User: How can a nanobody grip a site that mixes exposed hydrophobic side chains with positive charges and loop backbone in need of hydrogen-bond partners? The target is a bacterial thioredoxin-like fold domain-containing protein.

Target sequence: MEIKILGTGCSNCKKLEANTKEAVKELNVDAQIIKVEDIRDIMKYGVMRTPAIVINEKVKMFGKVCTVDEIKKYISDEK

Starting nanobody: QVQLVESGGGLVQAGDSLRLSCAASGRTDSIQFMAWFRQAPGKEREFVAAIDWSTLDPYYADSVRGRFTISKDNAKNTVNLRMNSLKSEDTAIYYCAAFVLIRDKKTGDKELETYWGQGTQVTVSS

In silico complex, binder last:
Amino acid sequence: MEIKILGTGCSNCKKLEANTKEAVKELNVDAQIIKVEDIRDIMKYGVMRTPAIVINEKVKMFGKVCTVDEIKKYISDEK
Amino acid sequence: QVQLVESGGGLVQAGDSLRLSCAASGRTDSIQFMAWFRQAPGKEREFVAAIDWSTLDPYYADSVRGRFTISKDNAKNTVNLRMNSLKSEDTAIYYCAAFVLIRDKKTGDKELETYWGQGTQVTVSS
């Protein structure tokens, strides 16, 4: 399972990454968390706004810092 | 705030060429990249090509590399997509997009926001 955090390295992007790490830990899933910070790579996903979370190449949410519980739901939907 | 208007779509035969244009207006000085996406019936929207607004460096999806050329007309704030050697697989609604850096007033961080045009239909018959 690949989880991508799309963002330009902003504080909201860091919070989303931290919440994602916590969600993966709480679910004890085998997931690779990848930061995508280059605009050239981000734009290919066509998200309306950063930060965004992408799981297995599917955009799950954009433009907010998802809570740990929301991310756990997104991860569970992909299993 | 950026407004985008696409033009140039139409019905063509396989092997033909077509030129799409996207005129940008509003706060165009904050644009980082302009891009084209396309969406075929029953499929997800996919990236086609992009151009860096300042350096003019182009970027292409593998499926169109060598056939499509993206360019910018600085005098008109217009991005063009020249599509050569068209195939039936290129049939889609083509959307122009502008990728804009915005500043979060609370943190001072820069975030990326995307503006979309209405789309223009390209149909390639065999």

Model: It has to cover the greasy surface while satisfying the polar groups beside it. Here the framework and CDRs surround the target's helical stretch from I39 to K44, while CDR3 runs along the target's G46 to T50 loop and reaches its C10 and S11. Numbering is sequential along each chain, not by an antibody scheme. Every structure and every gain, loss or tie in affinity is computed, not measured.

User: What do D109E and E111L do in CDR3?

Model: Predicted affinity stays about level, so the starting nanobody remains the working design. E109 keeps aspartate's hydrogen bonds to the side chain and backbone of target S11. Position 111 trades a hydrogen bond with target N12 for packing on target R49.

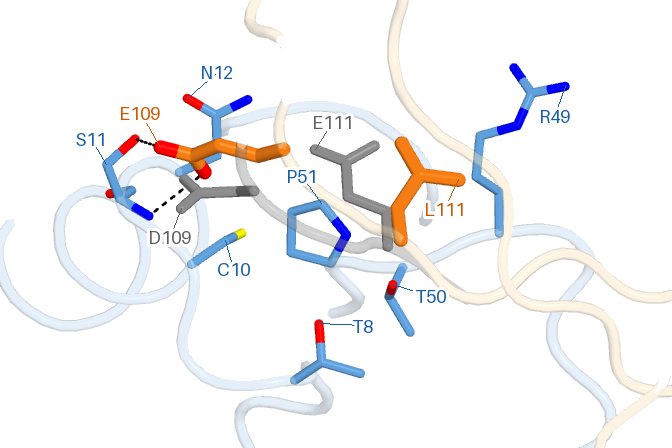
D109E and E111L near target S11, N12 and R49, with old side chains gray, new ones orange and target residues blue. Each close-up shows one of several predicted models, with close polar atoms joined by dashes; a bond that most other predictions lack is treated as absent in the text.

User: What about F33L in CDR1 with T114V in CDR3?

Model: Predicted affinity decreases. Valine resembles threonine but has no hydroxyl, and position 114 loses its hydrogen bonds to the backbone of target V47 and M48. L33 reaches only target M43, where phenylalanine also covered I39 and R40. Either loss could matter.

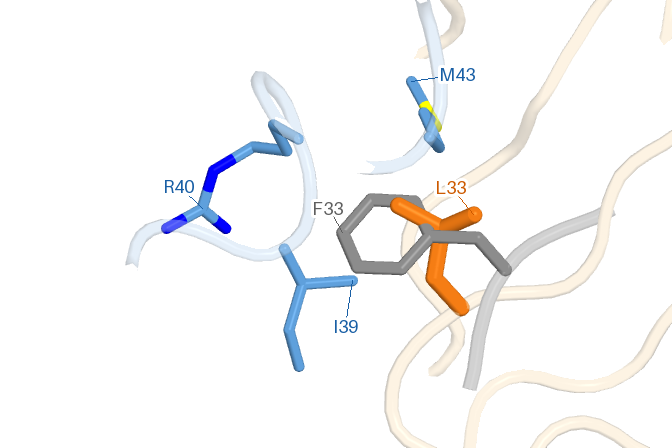
F33L beside target I39, R40 and M43.

User: And K110R with T114S?

Model: This pair brings a large increase in predicted affinity and becomes the working design. S114 keeps both hydrogen bonds to target V47 and M48 while shedding threonine's packing on M48. R110 holds target T8 through its backbone, as lysine did. Binder F37 and L101 gain contact with target K44 and I39, respectively. The smaller serine may let the loop settle, though neither mutation is isolated.

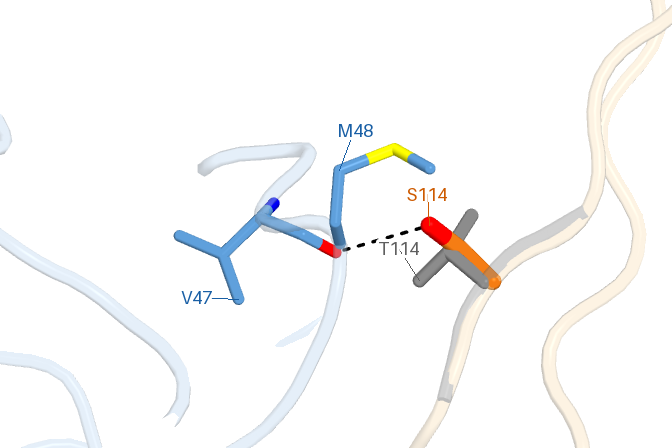
T114S beside target V47 and M48.

User: How does Y59W in CDR2 fare with D109E?

Model: Predicted affinity decreases sharply. W59 adds target M43 to its R40 contact, and E109 still hydrogen-bonds to target S11, but binder L101 leaves target I39. Glutamate was tolerated earlier, which casts suspicion on the bulky tryptophan, although the contacts hardly explain so large a drop.

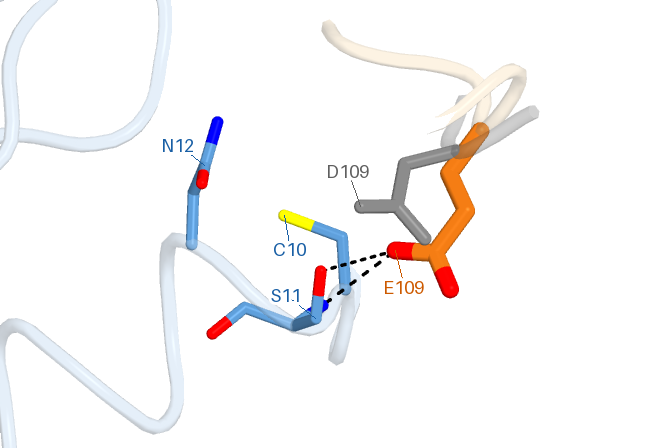
D109E beside target C10, S11 and N12.

User: Suppose two CDR3 glutamates become hydrophobic, with E111L and E113V?

Model: Predicted affinity increases, and both mutations join the working design. Neither glutamate was doing more than grazing the target. V113 now packs on target R49, while L111 stays peripheral. Arginine has a hydrocarbon stem that valine can lie against, and removing poorly paired charges may also lower the cost of displacing water.

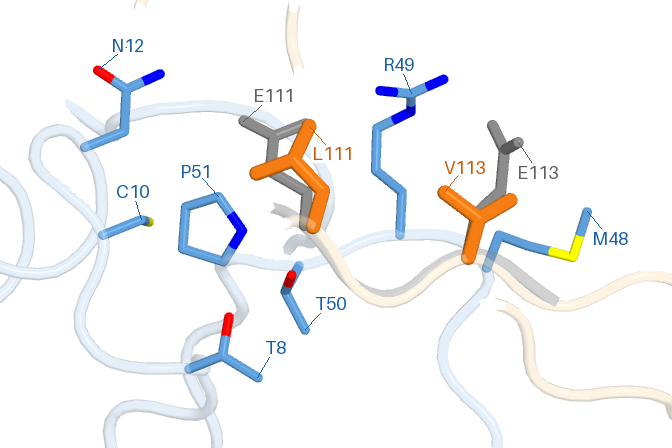
E111L and E113V near target M48, R49 and T50.

User: What comes of F33L, R110L and L112I together?

Model: The trio increases predicted affinity and is carried forward. I112 keeps leucine's backbone-mediated hydrogen bonds to target T50 and extends its packing from I39 and I42 to T8 and T50, suggesting that branching near the backbone suits this spot. L110 preserves the backbone bond to target T8. This time L33 covers target I39, R40 and M43, so leucine can fit there. The credit belongs to the set.

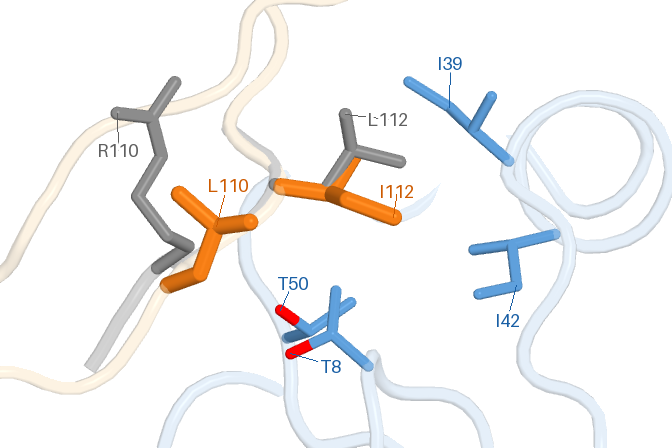
L112I and R110L among target T8, I39, I42 and T50.

User: What happens with D109Y and S114K?

Model: Predicted affinity decreases steeply, and the variant is discarded. It cannot be placed reliably on the target, so its contacts are unknown. Both mutations put much larger side chains where short ones hydrogen-bonded to target S11 and V47, which plausibly disrupts two anchors at once.

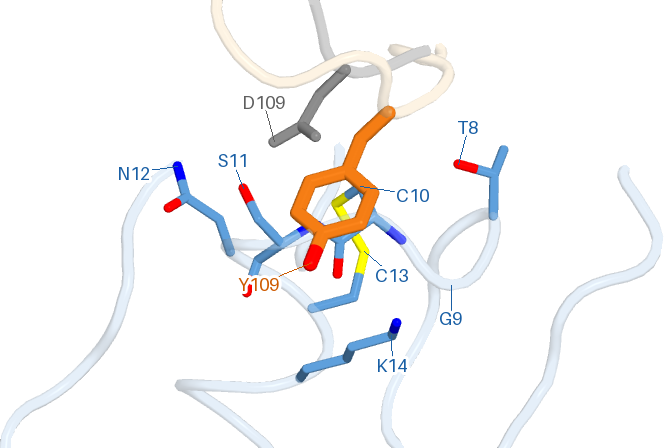
D109Y near target C10, S11 and N12, with the variant overlaid on the working design's pose.

User: And I112L with S114G?

Model: There is a large decrease in predicted affinity. L112 gives up packing on target T8 and T50. Glycine keeps the backbone bond to target M48 but has no hydroxyl for V47, and binder R45 loses its bond to the backbone of target G46. New polar contacts from binder D52 and Y59 to target R40 apparently cannot compensate.

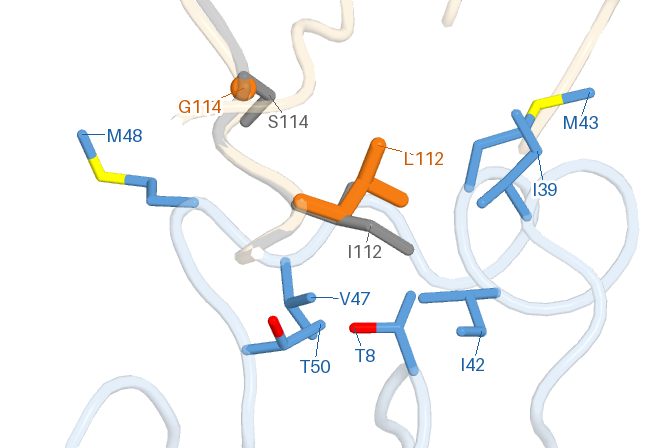
I112L and S114G near target I39, I42, V47, M48 and T50.

User: How about L101I and L111D?

Model: Predicted affinity is essentially unchanged, and the working design stands. I101 packs on target I39 as leucine did, while D111 forms a salt bridge with target R49. A charge pair at the rim may only repay the cost of stripping away its water.

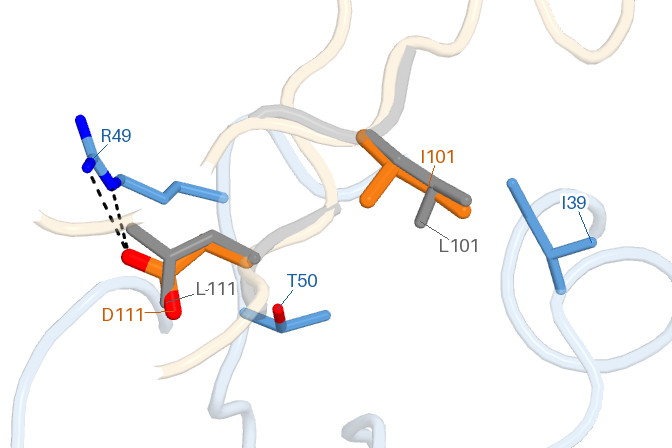
L111D and L101I with target I39, R49 and T50.

User: What is the effect of A50M, F99L and L110V?

Model: Together they decrease predicted affinity. Binder M50 spreads from target M43 onto R40 and K44, L99 adds target I39, and V110 keeps the backbone bond to target T8. However, binder Q32 and I112 lose target I39, and binder F47 loses M43. The new side chains seem to rearrange the packing at their neighbors' expense.

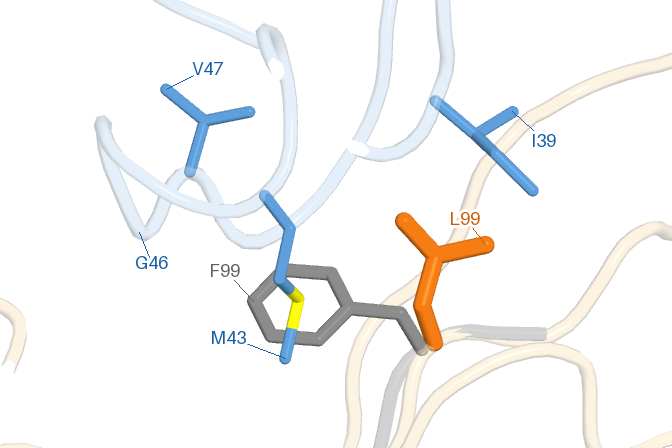
F99L beside target I39 and M43.

User: What about L110R with S114G?

Model: Predicted affinity decreases markedly. Position 110 still bonds to target T8 through its backbone, but the bonds from position 114 to target V47 and from binder R45 to target G46 both disappear. Arginine served at 110 in earlier working designs, so the missing hydroxyl is the likelier cause.

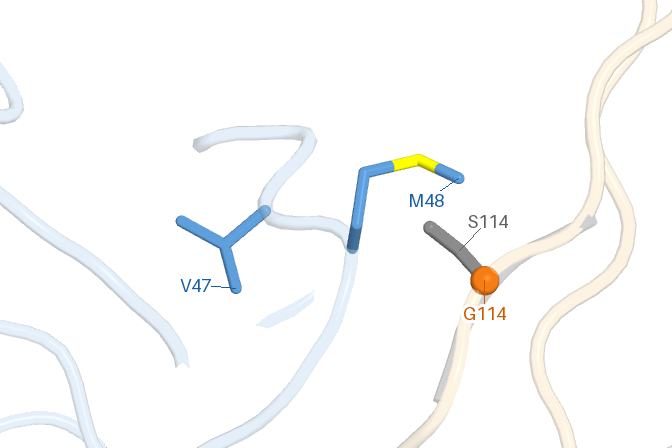
S114G beside target V47 and M48.

User: And the combination of F99L, D109K and S114M?

Model: The result is a large decrease in predicted affinity. L99 stays on target M43, but K109 finds no stable partner, abandoning target C10 and S11. M114 packs against target M43, G46, V47 and M48, yet forfeits the hydrogen bond to V47. Extra hydrophobic contact appears a poor exchange for these polar anchors.

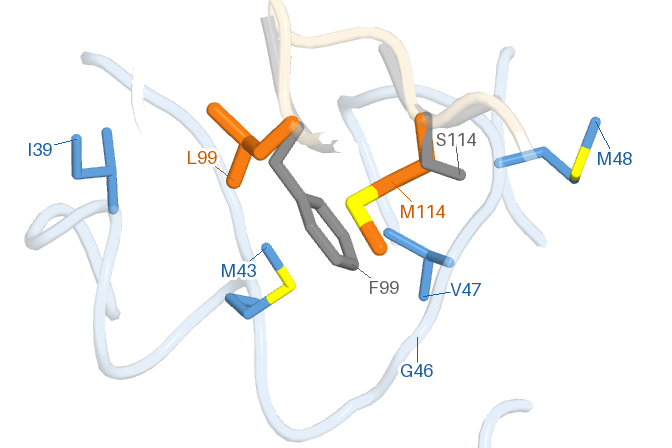
S114M and F99L near target M43, G46, V47 and M48.

User: Where do L33I, I112L and V113Q lead?

Model: They lead to a decrease in predicted affinity. I33 touches the same target residues as leucine, and Q113 replaces packing on target R49 with a hydrogen bond. L112 again loses packing on target T8 and T50, consistent with a preference for isoleucine, though the other mutations may contribute.

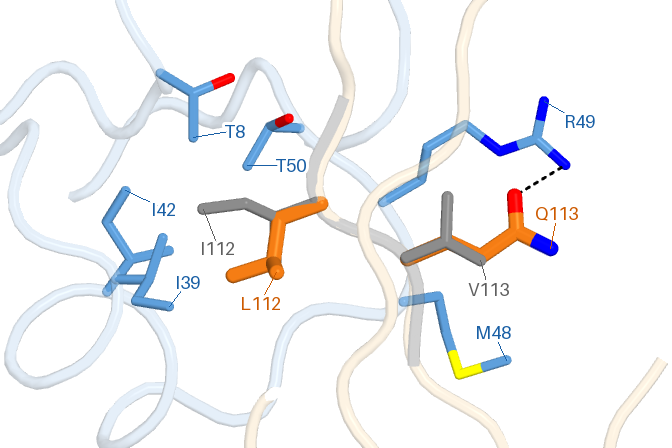
I112L and V113Q near target T8, I39, I42, R49 and T50.

User: How does Y59M do with D109Y?

Model: Predicted affinity decreases for this variant. M59 keeps target R40 and adds M43. Y109 rests on target C10 and S11 but makes neither of aspartate's hydrogen bonds. A carboxylate can accept bonds from a serine hydroxyl and a backbone amide together, an arrangement that tyrosine probably cannot reproduce.

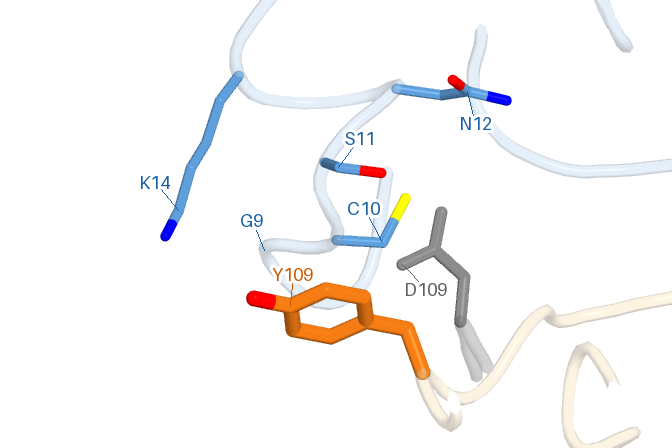
D109Y beside target C10 and S11.

User: What do A50T and F99W give?

Model: They give a decrease in predicted affinity. The binder's new threonine stays on target M43, and W99 reaches target I39 as well as M43. Meanwhile, binder Y59 shifts from target R40 to K44, and binder I112 loses target I42. Added bulk around M43 may be displacing useful contacts.

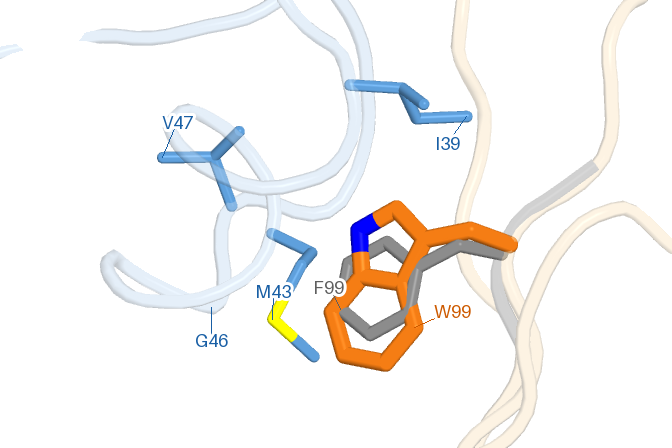
F99W beside target I39 and M43.

User: And D109W with I112V?

Model: Predicted affinity decreases by a wide margin. W109 packs on target C10 and S11 without hydrogen bonding. V112, one carbon shorter than isoleucine, keeps its bonds to target T50 but no longer packs on T8. Binder R45 also releases target G46, so several losses may be adding up.

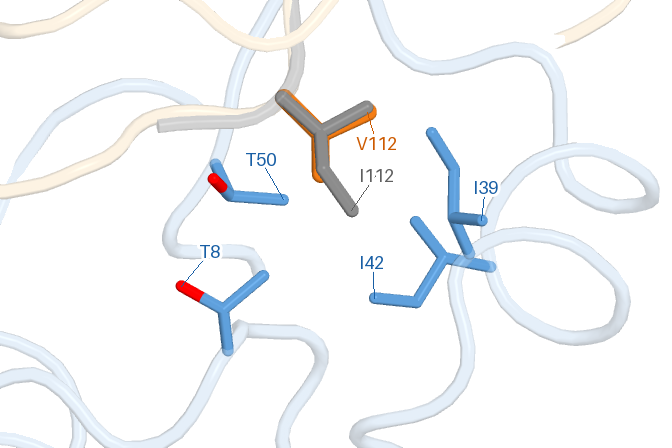
I112V among target T8, I39, I42 and T50.

User: What follows from L33F and S114N?

Model: A steep decrease in predicted affinity follows. F33 covers the same target residues as leucine. N114, although polar, misses the bond to target V47, and binder R45 loses target G46. Polarity alone seems insufficient at 114, where the hydrogen-bond donor probably needs to sit close to the backbone.

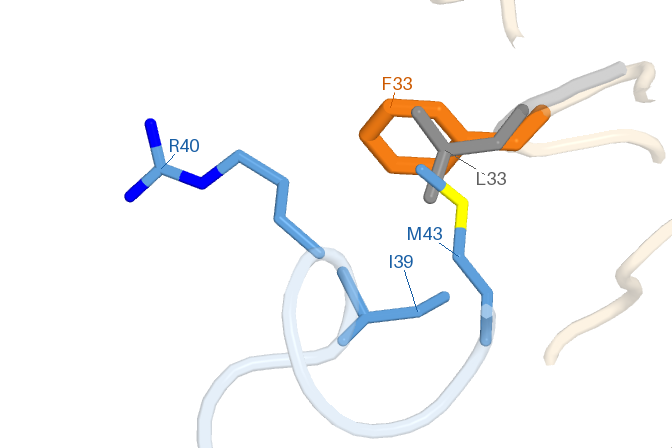
L33F beside target I39, R40 and M43.

User: How about L33E with D109G?

Model: This pair strongly decreases predicted affinity. E33 forms no salt bridge with nearby target R40 and retains only M43, while G109 merely brushes target C10 and loses both bonds to S11. The variant appears to weaken the hydrophobic patch and a polar anchor together.

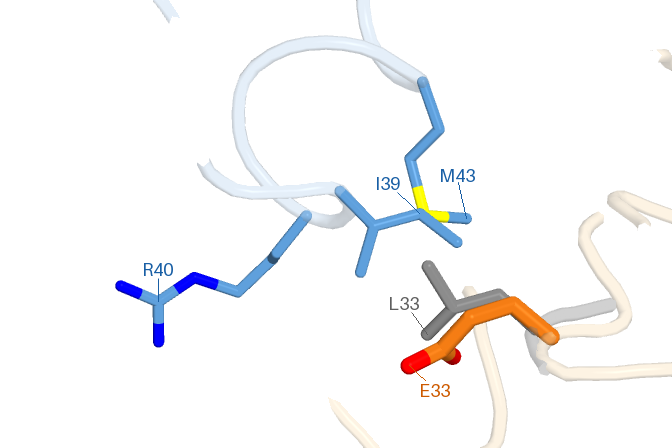
L33E beside target I39, R40 and M43.

User: And T107G with S114G?

Model: Predicted affinity shows a large decrease. Binder T107 only skimmed target S11, so glycine removes little contact there, though it could loosen the loop. G114 again lacks the bond to target V47, binder R45 loses target G46, and binder L33 slips off target M43. Three variants with S114G now share a large drop, pointing to the serine hydroxyl.

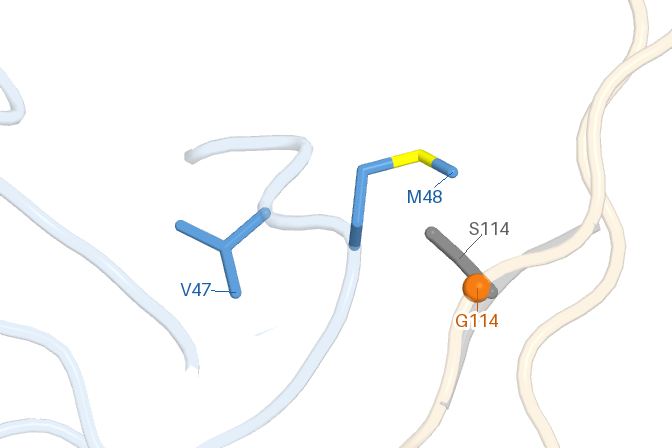
S114G beside target V47 and M48.

User: Which design comes out best overall?

Model: It is the working design reached with F33L, R110L and L112I. Relative to the start, it carries F33L, K110L, E111L, L112I, E113V and T114S, with a large increase in predicted affinity and a confidently modelled interface.

Final nanobody: QVQLVESGGGLVQAGDSLRLSCAASGRTDSIQLMAWFRQAPGKEREFVAAIDWSTLDPYYADSVRGRFTISKDNAKNTVNLRMNSLKSEDTAIYYCAAFVLIRDKKTGDLLIVSYWGQGTQVTVSS

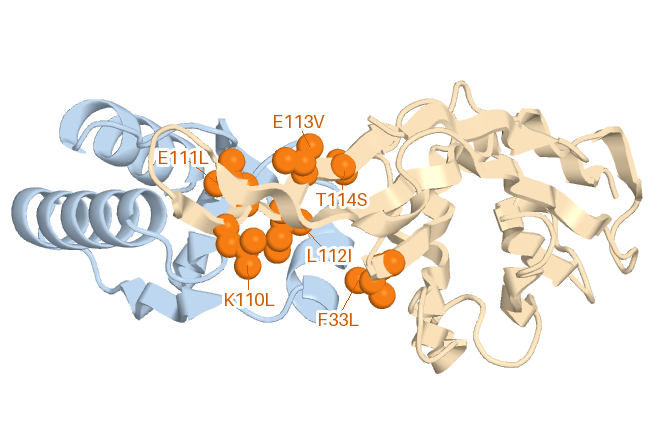
The whole final complex, with the target pale blue, the binder pale orange and side chains that differ from the start as orange spheres.

User: What does this target want from a binder?

Model: The predictions favor two short polar anchors with well-fitted hydrophobic packing between them, though mutations always come in groups, so each preference is an inference. Binder position 109 wants a carboxylate for target S11, with aspartate the best supported. Position 114 wants a small hydroxyl, preferably serine, for the backbone of target V47. The binder's backbone at 110, 112 and 114 should stay paired with target T8, T50 and M48.

For packing, the predictions favor isoleucine at 112 against target T8, I39, I42 and T50, valine at 113 against target R49, and a hydrophobic residue such as leucine at 33. Binder F47, A50, Y59 and F99 complete the cover over target R40, M43 and K44, while positions 110 and 111 look more permissive. They disfavor removing either polar anchor, adding bulk around target M43, and counting on a new charge to help just because an opposite one lies nearby.